The target was a DUF1476 domain-containing protein from Hyphomicrobiales, possibly just one domain of the full protein. Its site was a largely helical surface that mixed charged side chains with hydrophobic patches, and the binder was a 126-residue nanobody. All structures and binding outcomes here were computed, and none was measured.

Target sequence: MSALKKRARALEDEFAYQQEFMFKAQARRNALLGLWAANTMHRPDGDAYARELAMADVGAPDGAFNRVRADLRSAGVDCPDEELRDRMVVMLKDVARDMRGY

Starting nanobody: QVQLQESGGGLVQAGGSLRLSCAASERLLSLDTMGWFRQGPGKEREFAAAIYFLNSRTYYADSVKGRFTISRDNDKNTVYLQMNSLKPDDTAVYYCAASTEILPEDPDDPDAYDYWGQGTQVTVSS

This is the structural model for those sequences.
Amino acid sequence: MSALKKRARALEDEFAYQQEFMFKAQARRNALLGLWAANTMHRPDGDAYARELAMADVGAPDGAFNRVRADLRSAGVDCPDEELRDRMVVMLKDVARDMRGY
Amino acid sequence: QVQLQESGGGLVQAGGSLRLSCAASERLLSLDTMGWFRQGPGKEREFAAAIYFLNSRTYYADSVKGRFTISRDNDKNTVYLQMNSLKPDDTAVYYCAASTEILPEDPDDPDAYDYWGQGTQVTVSS
């Protein structure tokens, strides 16, 4: 196998790794959002709620955001869209840092 | 995919302590739950302890609660089982297990775990 083909395979492997990393980071971020939201709404089923949110973005852009927004509104919790988005950004940064270990 | 390697087993007198380690391979990025199971002579495999990565919640079998402590080191992809006040009944092969499921519903169910180590023998003499 030529040096060029070995290099192309290595780059493809790195791309797949980064896509898997981001997918898992987003699922963990959504689970953390669910734990926070369930606590804020005083739900007794926090782990179950978080588990459902972990995969809420699969096939549905903004699935976790939209679900948490709707549930918070139904529970009478005032959380503006911008505040919820900012929380999700911070959570994703923290999760990614923890997963990398630096 | 994920490979798990236990260490720290051995022979100890009753009342003594041991610390088991379980190192996971470099593909541990998505592991969210790790646990310890054990199988004593002539017994079925039973749950000992588990830790959820995401919220650090821990679970213990009643038979080890207060004596065993599960912990982790994220930087080393390693979990530990500190076993204190060991009894002859704690004699078993101890298995490390890992799951990629986020916050699994039944952390004491071996079917919740996708990856298993080879086991390490712990023998507690009277």
């Amino acid at each position: 196998m030529s040096a060029l083909k070995k290099r192309a395979r290595a780059l493809e492997d790195e791309f797949a790794y980064q896509q898997e990393f981001m997918f898992k980071a987003q699922a963990r971020r959504n689970a953390l959002l669910g734990l926070w939201a369930a606590n804020t709404m005083h739900r007794p089923d926090g782990d179950a709620y978080a588990r459902e949110l972990a995969m809420a973005d699969v096939g549905a852009p903004d699935g976790a955001f939209n679900r948490v927004r709707a549930d918070l509104r139904s529970a009478g919790v005032d959380c503006p869209d911008e505040e919820l988005r900012d929380r999700m950004v911070v959570m994703l940064k923290d999760v990614a840092r923890d997963m990398r270990g630096y | 995919q994920v490979q798990l390697q236990e260490s720290g087993g051995g022979l100890v007198q009753a009342g003594g302590s041991l610390r088991l380690s379980c190192a996971a391979s470099e593909r541990l990025l998505s592991l969210d739950t790790m646990g310890w199971f054990r199988q004593g002579p002539g017994k079925e495999r039973e749950f000992a302890a588990a830790i959820y990565f995401l919220n650090s919640r821990t679970y213990y079998a009643d038979s080890v609660k207060g004596r065993f402590t599960i912990s982790r080191d994220n930087d080393k992809n390693t979990v530990y089982l500190q076993m204190n006040s060991l009894k002859p009944d704690d004699t078993a092969v101890y298995y490390c297990a890992a799951s990629t499921e986020i916050l699994p519903e039944d952390p004491d169910d071996p079917d919740a775990y996708d990856y298993w180590g080879q086991g390490t023998q712990v023998t507690v003499s009277s």

Numbering runs sequentially along each chain, without an antibody scheme. Substituted positions always belong to the binder, and the residues they touch belong to the target.

At the start, the binder's CDR1 loop lay against the target's K24, R28 and M99. CDR2 reached the target's R28, A31, L32 and D47, while CDR3 met its A27, R28, L35 and R51. This design was the first running best.

Round 1 made two substitutions: N to L at position 55 and L to I at position 103. N55 had grazed the target's L35 and D47, while L103 had packed against L35 and made a backbone hydrogen bond with R51. Carrying both, the binder was about unchanged in predicted binding, and neither was kept. L55 reached the target's L32, and I103 added D47 and A50 to the old contacts. The binder's R27 and F53 also found partners, but its L29 left the target's M99, so gains and losses may have cancelled.

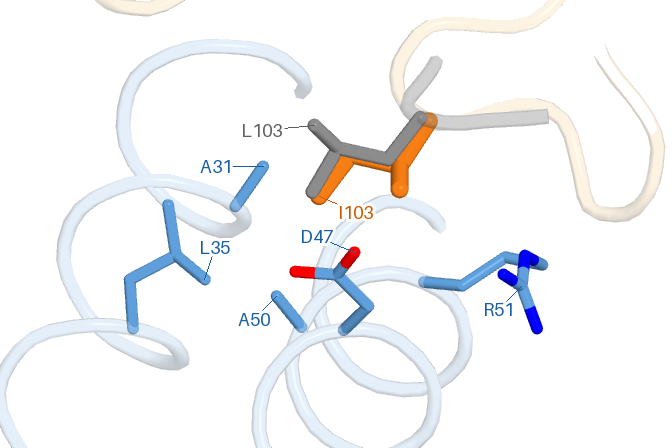
L to I at position 103 near the target's L35, D47, A50 and R51, with the old side chain gray, the new one orange and target residues blue. Each close-up shows one of several predicted models, with close polar atoms joined by dashes; the discussion ignores those that don't recur across predictions.

Round 2 tried S to D at position 30, D to N at 32 and L to Q at 54. S30 had hydrogen-bonded to the target's K24, D32 had formed a salt bridge with R28, and L54 had rested on R28, A31 and L32. The way I see it, this was a large predicted loss for binding. No reliable binding pose emerged. Removing a charge partner and putting an amide on a hydrophobic patch were both plausible causes.

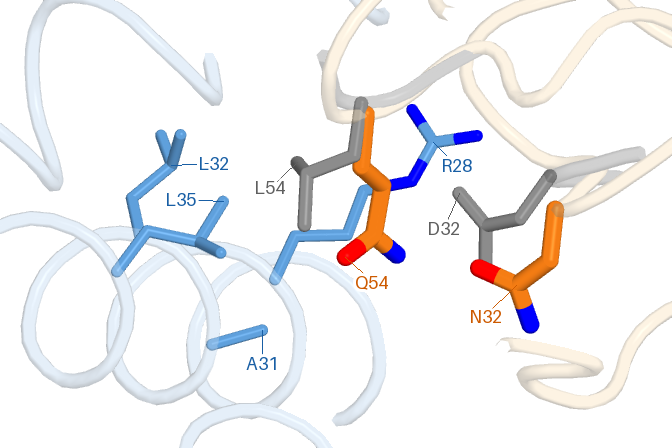
L to Q at position 54 and D to N at 32, overlaid on the earlier pose near the target's R28, A31 and L32.

Round 3 changed L to D at position 29 and Y to K at 52. L29 had leaned on the target's M99, and Y52 had brushed D47. Relative to the running best, the pair made the predicted interaction far weaker. The binder could not be placed with confidence, perhaps because a carboxylate was a poor neighbor for methionine, though the lysine could also have contributed.

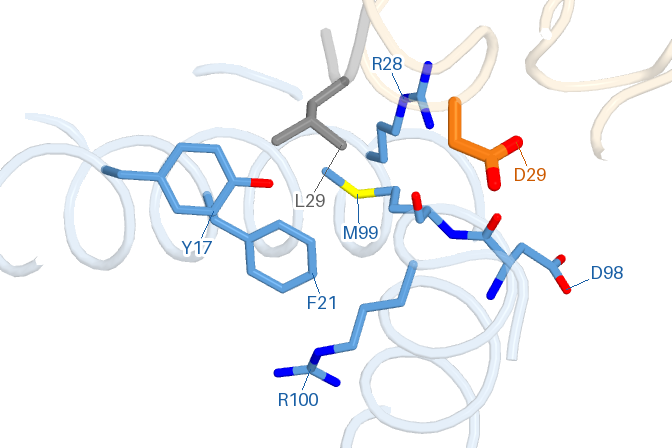
L to D at position 29, overlaid on the earlier pose near the target's Y17, F21 and M99.

Round 4 changed L to Y at position 29 and S to D at 30, the residues that had touched the target's M99 and K24, respectively. Applied to the running best, these substitutions favored predicted binding and were carried forward. Y29 packed against the target's Y17, F21 and M99 and made a backbone hydrogen bond with R28. The target's K24 now had backbone hydrogen bonds with the binder's D30 and T100 and a salt bridge with its D32, although the binder's L103 left the target's L35. A ring probably covered the aromatic patch better than leucine had, but the two substitutions shared the credit. Evidently D30 could be tolerated, despite round 2.

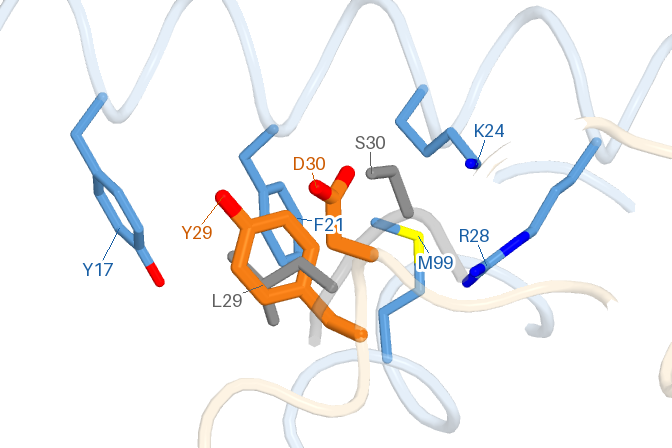
L to Y at position 29 and S to D at 30, with the target's Y17, F21, K24, R28 and M99.

Round 5 tried L to A at position 28, N to S at 55 and R to S at 57. L28 had lacked a steady partner, N55 had by now hydrogen-bonded to the target's D47, and R57 had formed a salt bridge with it. The short version: binding was predicted to improve, and this became the running best. Both serines hydrogen-bonded to D47, S55 also packed against L35, and A28 just grazed the target's Y102. Small hydroxyl side chains may have satisfied the aspartate with less crowding, which would fit the binder's Y52 and L103 settling against the target's D47 and R51, respectively.

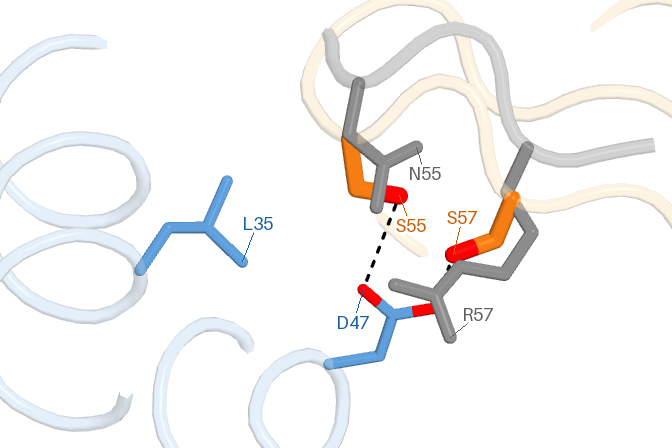
N to S at position 55 and R to S at 57, with the target's L35 and D47.

Round 6 changed L to D at position 31, I to M at 102, L to D at 103 and E to Y at 105. L31 had made a backbone hydrogen bond with the target's R28, and I102 had lain across K24, A27 and R28. L103 had covered D47, A50 and R51, and E105 had rested on R51. With these substitutions, the binder was severely impaired in predicted binding and had no dependable pose. One suspect was D103, which would have brought a negative charge close to the target's D47.

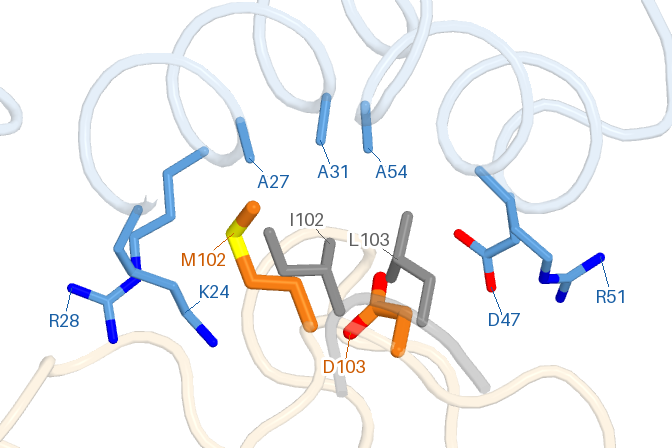
I to M at position 102 and L to D at 103, overlaid on the earlier pose near the target's A27, R28, D47 and R51.

Round 7 tried Y to N at position 52, L to W at 54, S to Y at 55 and P to Y at 104. Y52 had touched the target's D47, L54 its R28 and L32, and S55 its L35 and D47, while P104 had shared a backbone hydrogen bond with R51. I read the result as a heavy loss for predicted binding. The pose was too uncertain to interpret, though adjacent large rings may have overfilled the space under CDR2.

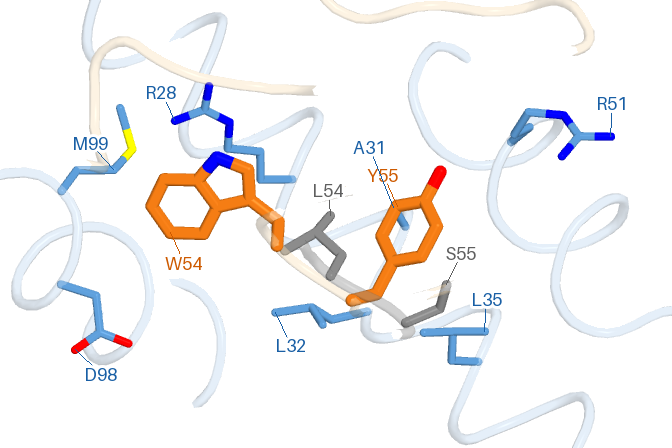
L to W at position 54 and S to Y at 55, with the target's R28, L32 and L35.

Round 8 changed L to P at position 54, S to T at 55 and I to L at 102. The old residues had spanned the target's helical face from K24 to L35, with S55 also bonding to D47. Compared with the running best, the modelled interaction became much weaker, and no trustworthy pose remained. Proline may have distorted CDR2, although the two milder substitutions could not be cleared.

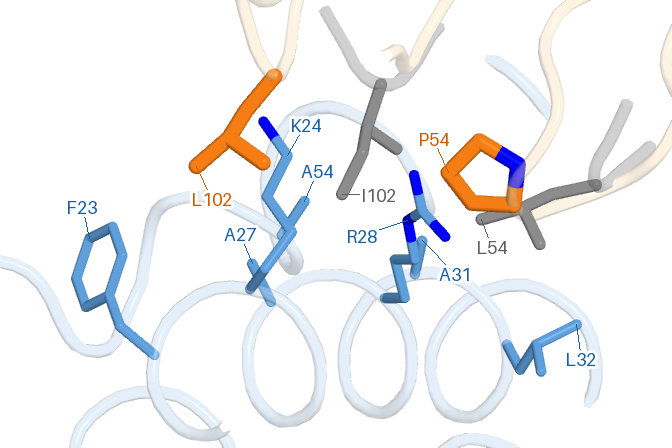
I to L at position 102 and L to P at 54, with the target's K24, A27, R28 and L32.

Round 9 tried Y to L at position 52, S to G at 55, S to F at 57 and P to A at 104. The CDR2 residues had all contacted the target's D47, and P104 had bonded to R51. This combination strongly disfavored predicted binding. The binder found no convincing placement, possibly because both serine hydroxyls serving the aspartate were gone.

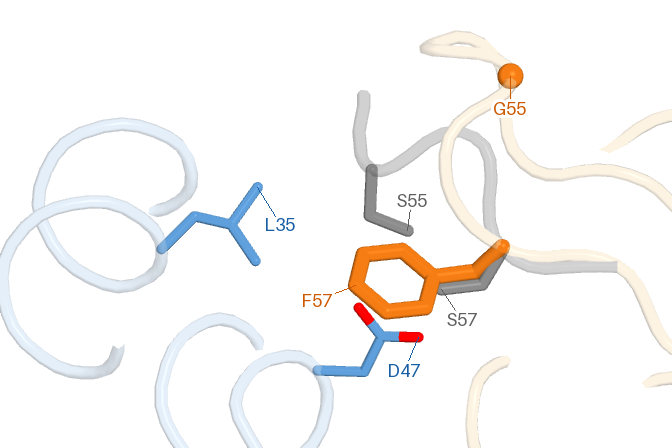
S to F at position 57 and S to G at 55, overlaid on the earlier pose near the target's L35 and D47.

Round 10 changed L to I at position 103, P to L at 104 and E to Y at 105, all residues that had contacted the target's R51. In short, the prediction was much worse binding, without a reliable pose. Since I103 had been tolerated in round 1, suspicion fell more on losing the proline's rigidity or the negative charge near the arginine.

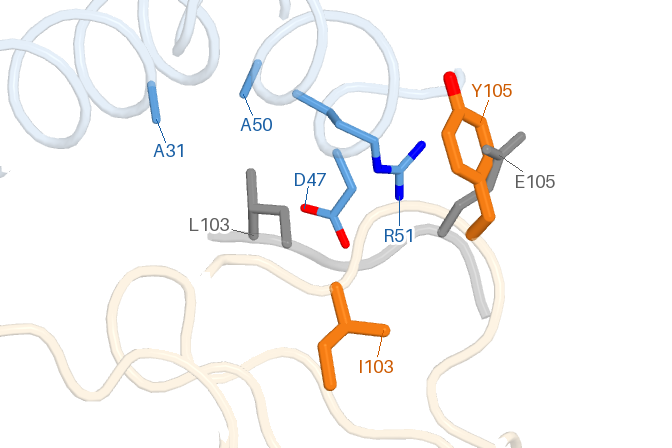
L to I at position 103 and E to Y at 105, overlaid on the earlier pose near the target's D47, A50 and R51.

Round 11 tried Y to M at position 52, S to D at 55, Y to F at 59 and I to W at 102. Y52 had packed on the target's D47, S55 and Y59 had hydrogen-bonded to it, and I102 had covered K24, A27 and R28. Carrying this set, the binder was greatly impaired in computed binding, and its placement was uncertain. The target's D47 would have lost hydrogen-bond donors and gained a like charge, and tryptophan may have been too bulky.

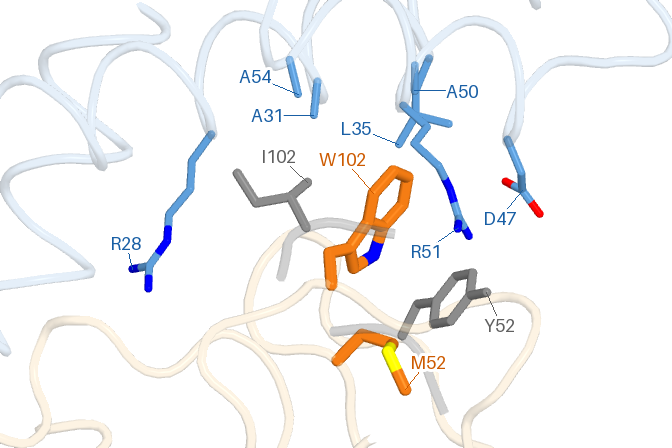
I to W at position 102 and Y to M at 52, with the target's R28, A31, D47 and R51.

Round 12 changed D to N at position 30, Y to L at 52, S to H at 55 and I to V at 102. D30 had bonded to the target's K24, Y52 and S55 had met D47, and I102 had lain over K24, A27 and R28. To my eye, this was a loss for predicted binding. N30 and H55 preserved the old contacts, but L52 had no steady partner and V102 shifted to the target's A54. The binder's S57 also lost its bond to D47. A new salt bridge from the binder's K76 to the target's D98 apparently did not compensate for the loosened center.

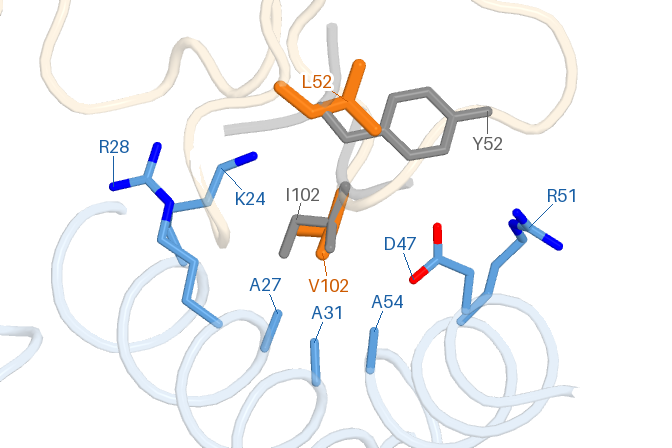
I to V at position 102 and Y to L at 52, with the target's A27, R28, D47 and A54.

Round 13 tried L to M at position 31 and L to Y at 54. Both leucines had contacted the target's R28, and L54 had also touched L32. Against the running best, the pair made the predicted interaction far weaker. Y54 kept the same partners, but M31 only skimmed R28, and the binder's D30, D32 and T100 all lost their bonds to the target's K24. CDR1 seemed to have shifted, bringing the binder's R27 to the target's D98 in a poor exchange.

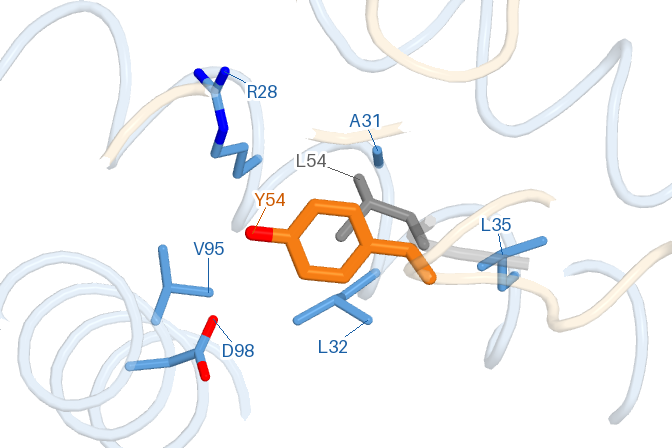
L to Y at position 54, with the target's R28, A31 and L32.

Round 14 changed L to I at position 31, T to A at 33, S to N at 56 and A to V at 112. Only L31 had held a steady contact, its backbone hydrogen bond with the target's R28. Together, the substitutions favored predicted binding and gave a new running best. I31 kept that bond, the others stayed out of steady contact, and the binder's Y52 eased off the target's D47. The contacts did not explain the gain; better support of the loops was one possibility.

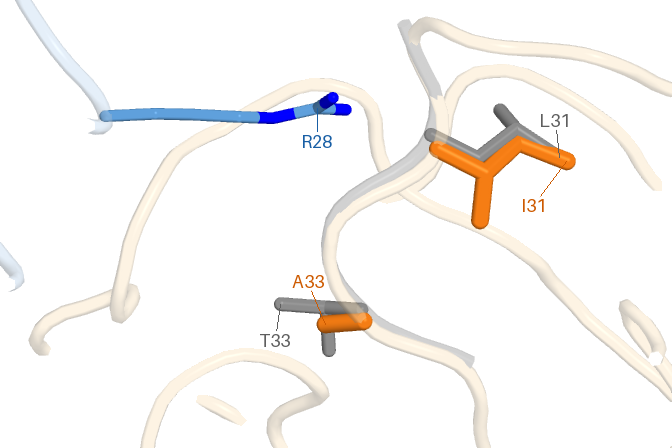
L to I at position 31 and T to A at 33, with the target's R28.

Round 15 tried D to E at position 30, L to S at 54 and Y to G at 59. D30 had made a backbone hydrogen bond with the target's K24, L54 had packed on R28 and L32, and Y59 had bonded to D47. The brief verdict was far worse predicted binding. E30 and S54 made only glancing contact, G59 had no steady partner, and CDR3 lost contacts with the target's K24, D47 and R51. Shrinking the leucine and tyrosine probably removed support that the neighboring loop also needed.

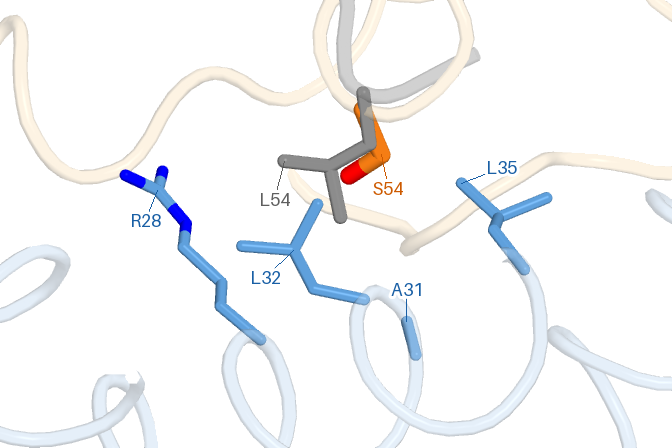
L to S at position 54, with the target's R28, L32 and L35.

Round 16 changed R to Y at position 27, D to E at 32 and E to Y at 105. R27 had brushed the target's D98 and G101, D32 had formed salt bridges with K24 and R28, and E105 had rested on R51. With this trio, the binder was impaired in predicted binding. Y27 had no steady partner, E32 kept the salt bridges, and Y105 still packed on R51, but the binder's I31 lost its backbone bond to the target's R28. The longer glutamate may have displaced CDR1, or the charge removed near R51 may have mattered.

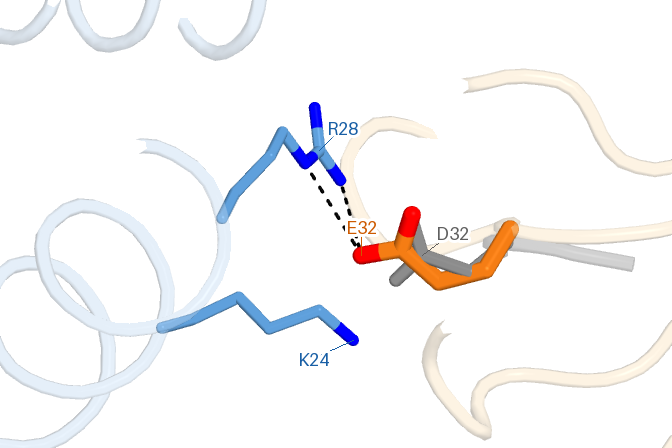
D to E at position 32, with the target's K24 and R28.

Round 17 tried R to E at position 27, Y to K at 52, L to Y at 54 and S to T at 57. R27 had grazed the target's D98 and G101, Y52 had grazed D47, L54 had packed on R28 and L32, and S57 had bonded to D47. As I see it, this was a major predicted loss for binding. E27 had no steady partner and T57 only brushed D47. K52 gained a salt bridge with D47 and Y54 a hydrogen bond with R28, yet CDR1 lost its backbone bonds to K24 and R28. Round 13 had also disturbed CDR1, suggesting that the shared tyrosine at 54 pushed that loop out of position.

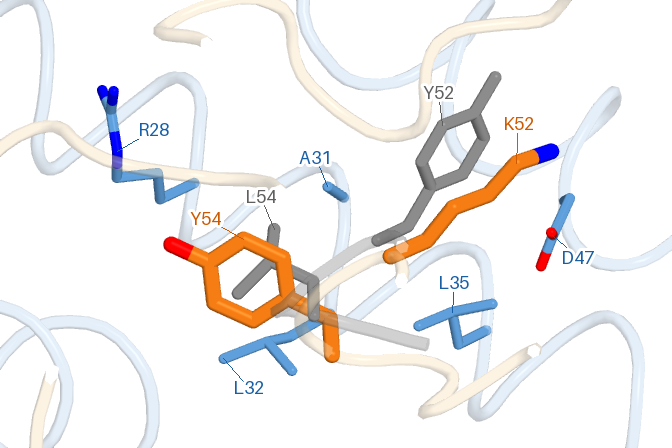
L to Y at position 54 and Y to K at 52, with the target's R28, L32 and D47.

The best design overall came from round 14 and carried the substitutions of rounds 4, 5 and 14. It had a confidently modelled interface and was predicted to bind far better than the start.

Final nanobody: QVQLQESGGGLVQAGGSLRLSCAASERAYDIDAMGWFRQGPGKEREFAAAIYFLSNSTYYADSVKGRFTISRDNDKNTVYLQMNSLKPDDTAVYYCAASTEILPEDPDDPDVYDYWGQGTQVTVSS

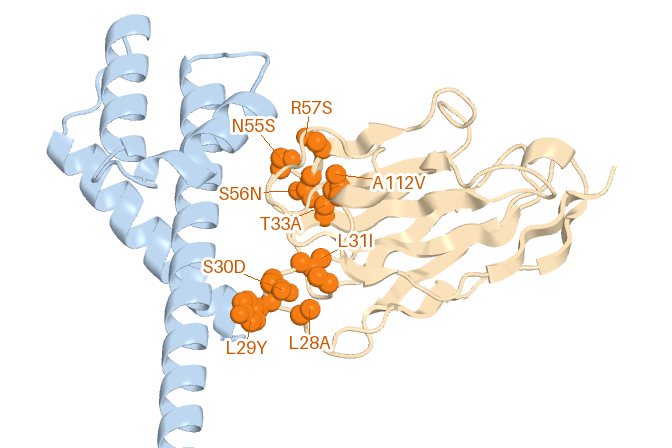
The final complex, with the target pale blue, the binder pale orange and side chains differing from the start as orange spheres.

For this target, the predictions favored a tyrosine at binder position 29 against the target's Y17, F21 and M99. They favored an aspartate at 32 between the target's K24 and R28, with backbone hydrogen bonds from binder positions 30, 31 and 100 holding the same helix. Medium-sized aliphatic side chains suited the center: leucine at 54 on the target's R28 and L32, isoleucine at 102 over A27, and leucine, or perhaps isoleucine, at 103 by A50 and R51. The target's D47 was best served by hydroxyls, from serines at 55 and 57 and tyrosine at 59, and its R51 by proline at 104 and glutamate at 105.

Because substitutions always came in groups, the cautions apply to combinations. The predictions disfavored every set that replaced the binder's L54 or I102, put an aspartate beside the target's D47 or M99, or removed hydroxyls that hydrogen-bonded to D47. They also disfavored variants that gained a salt bridge elsewhere while losing CDR1's backbone hold on the target's K24 and R28.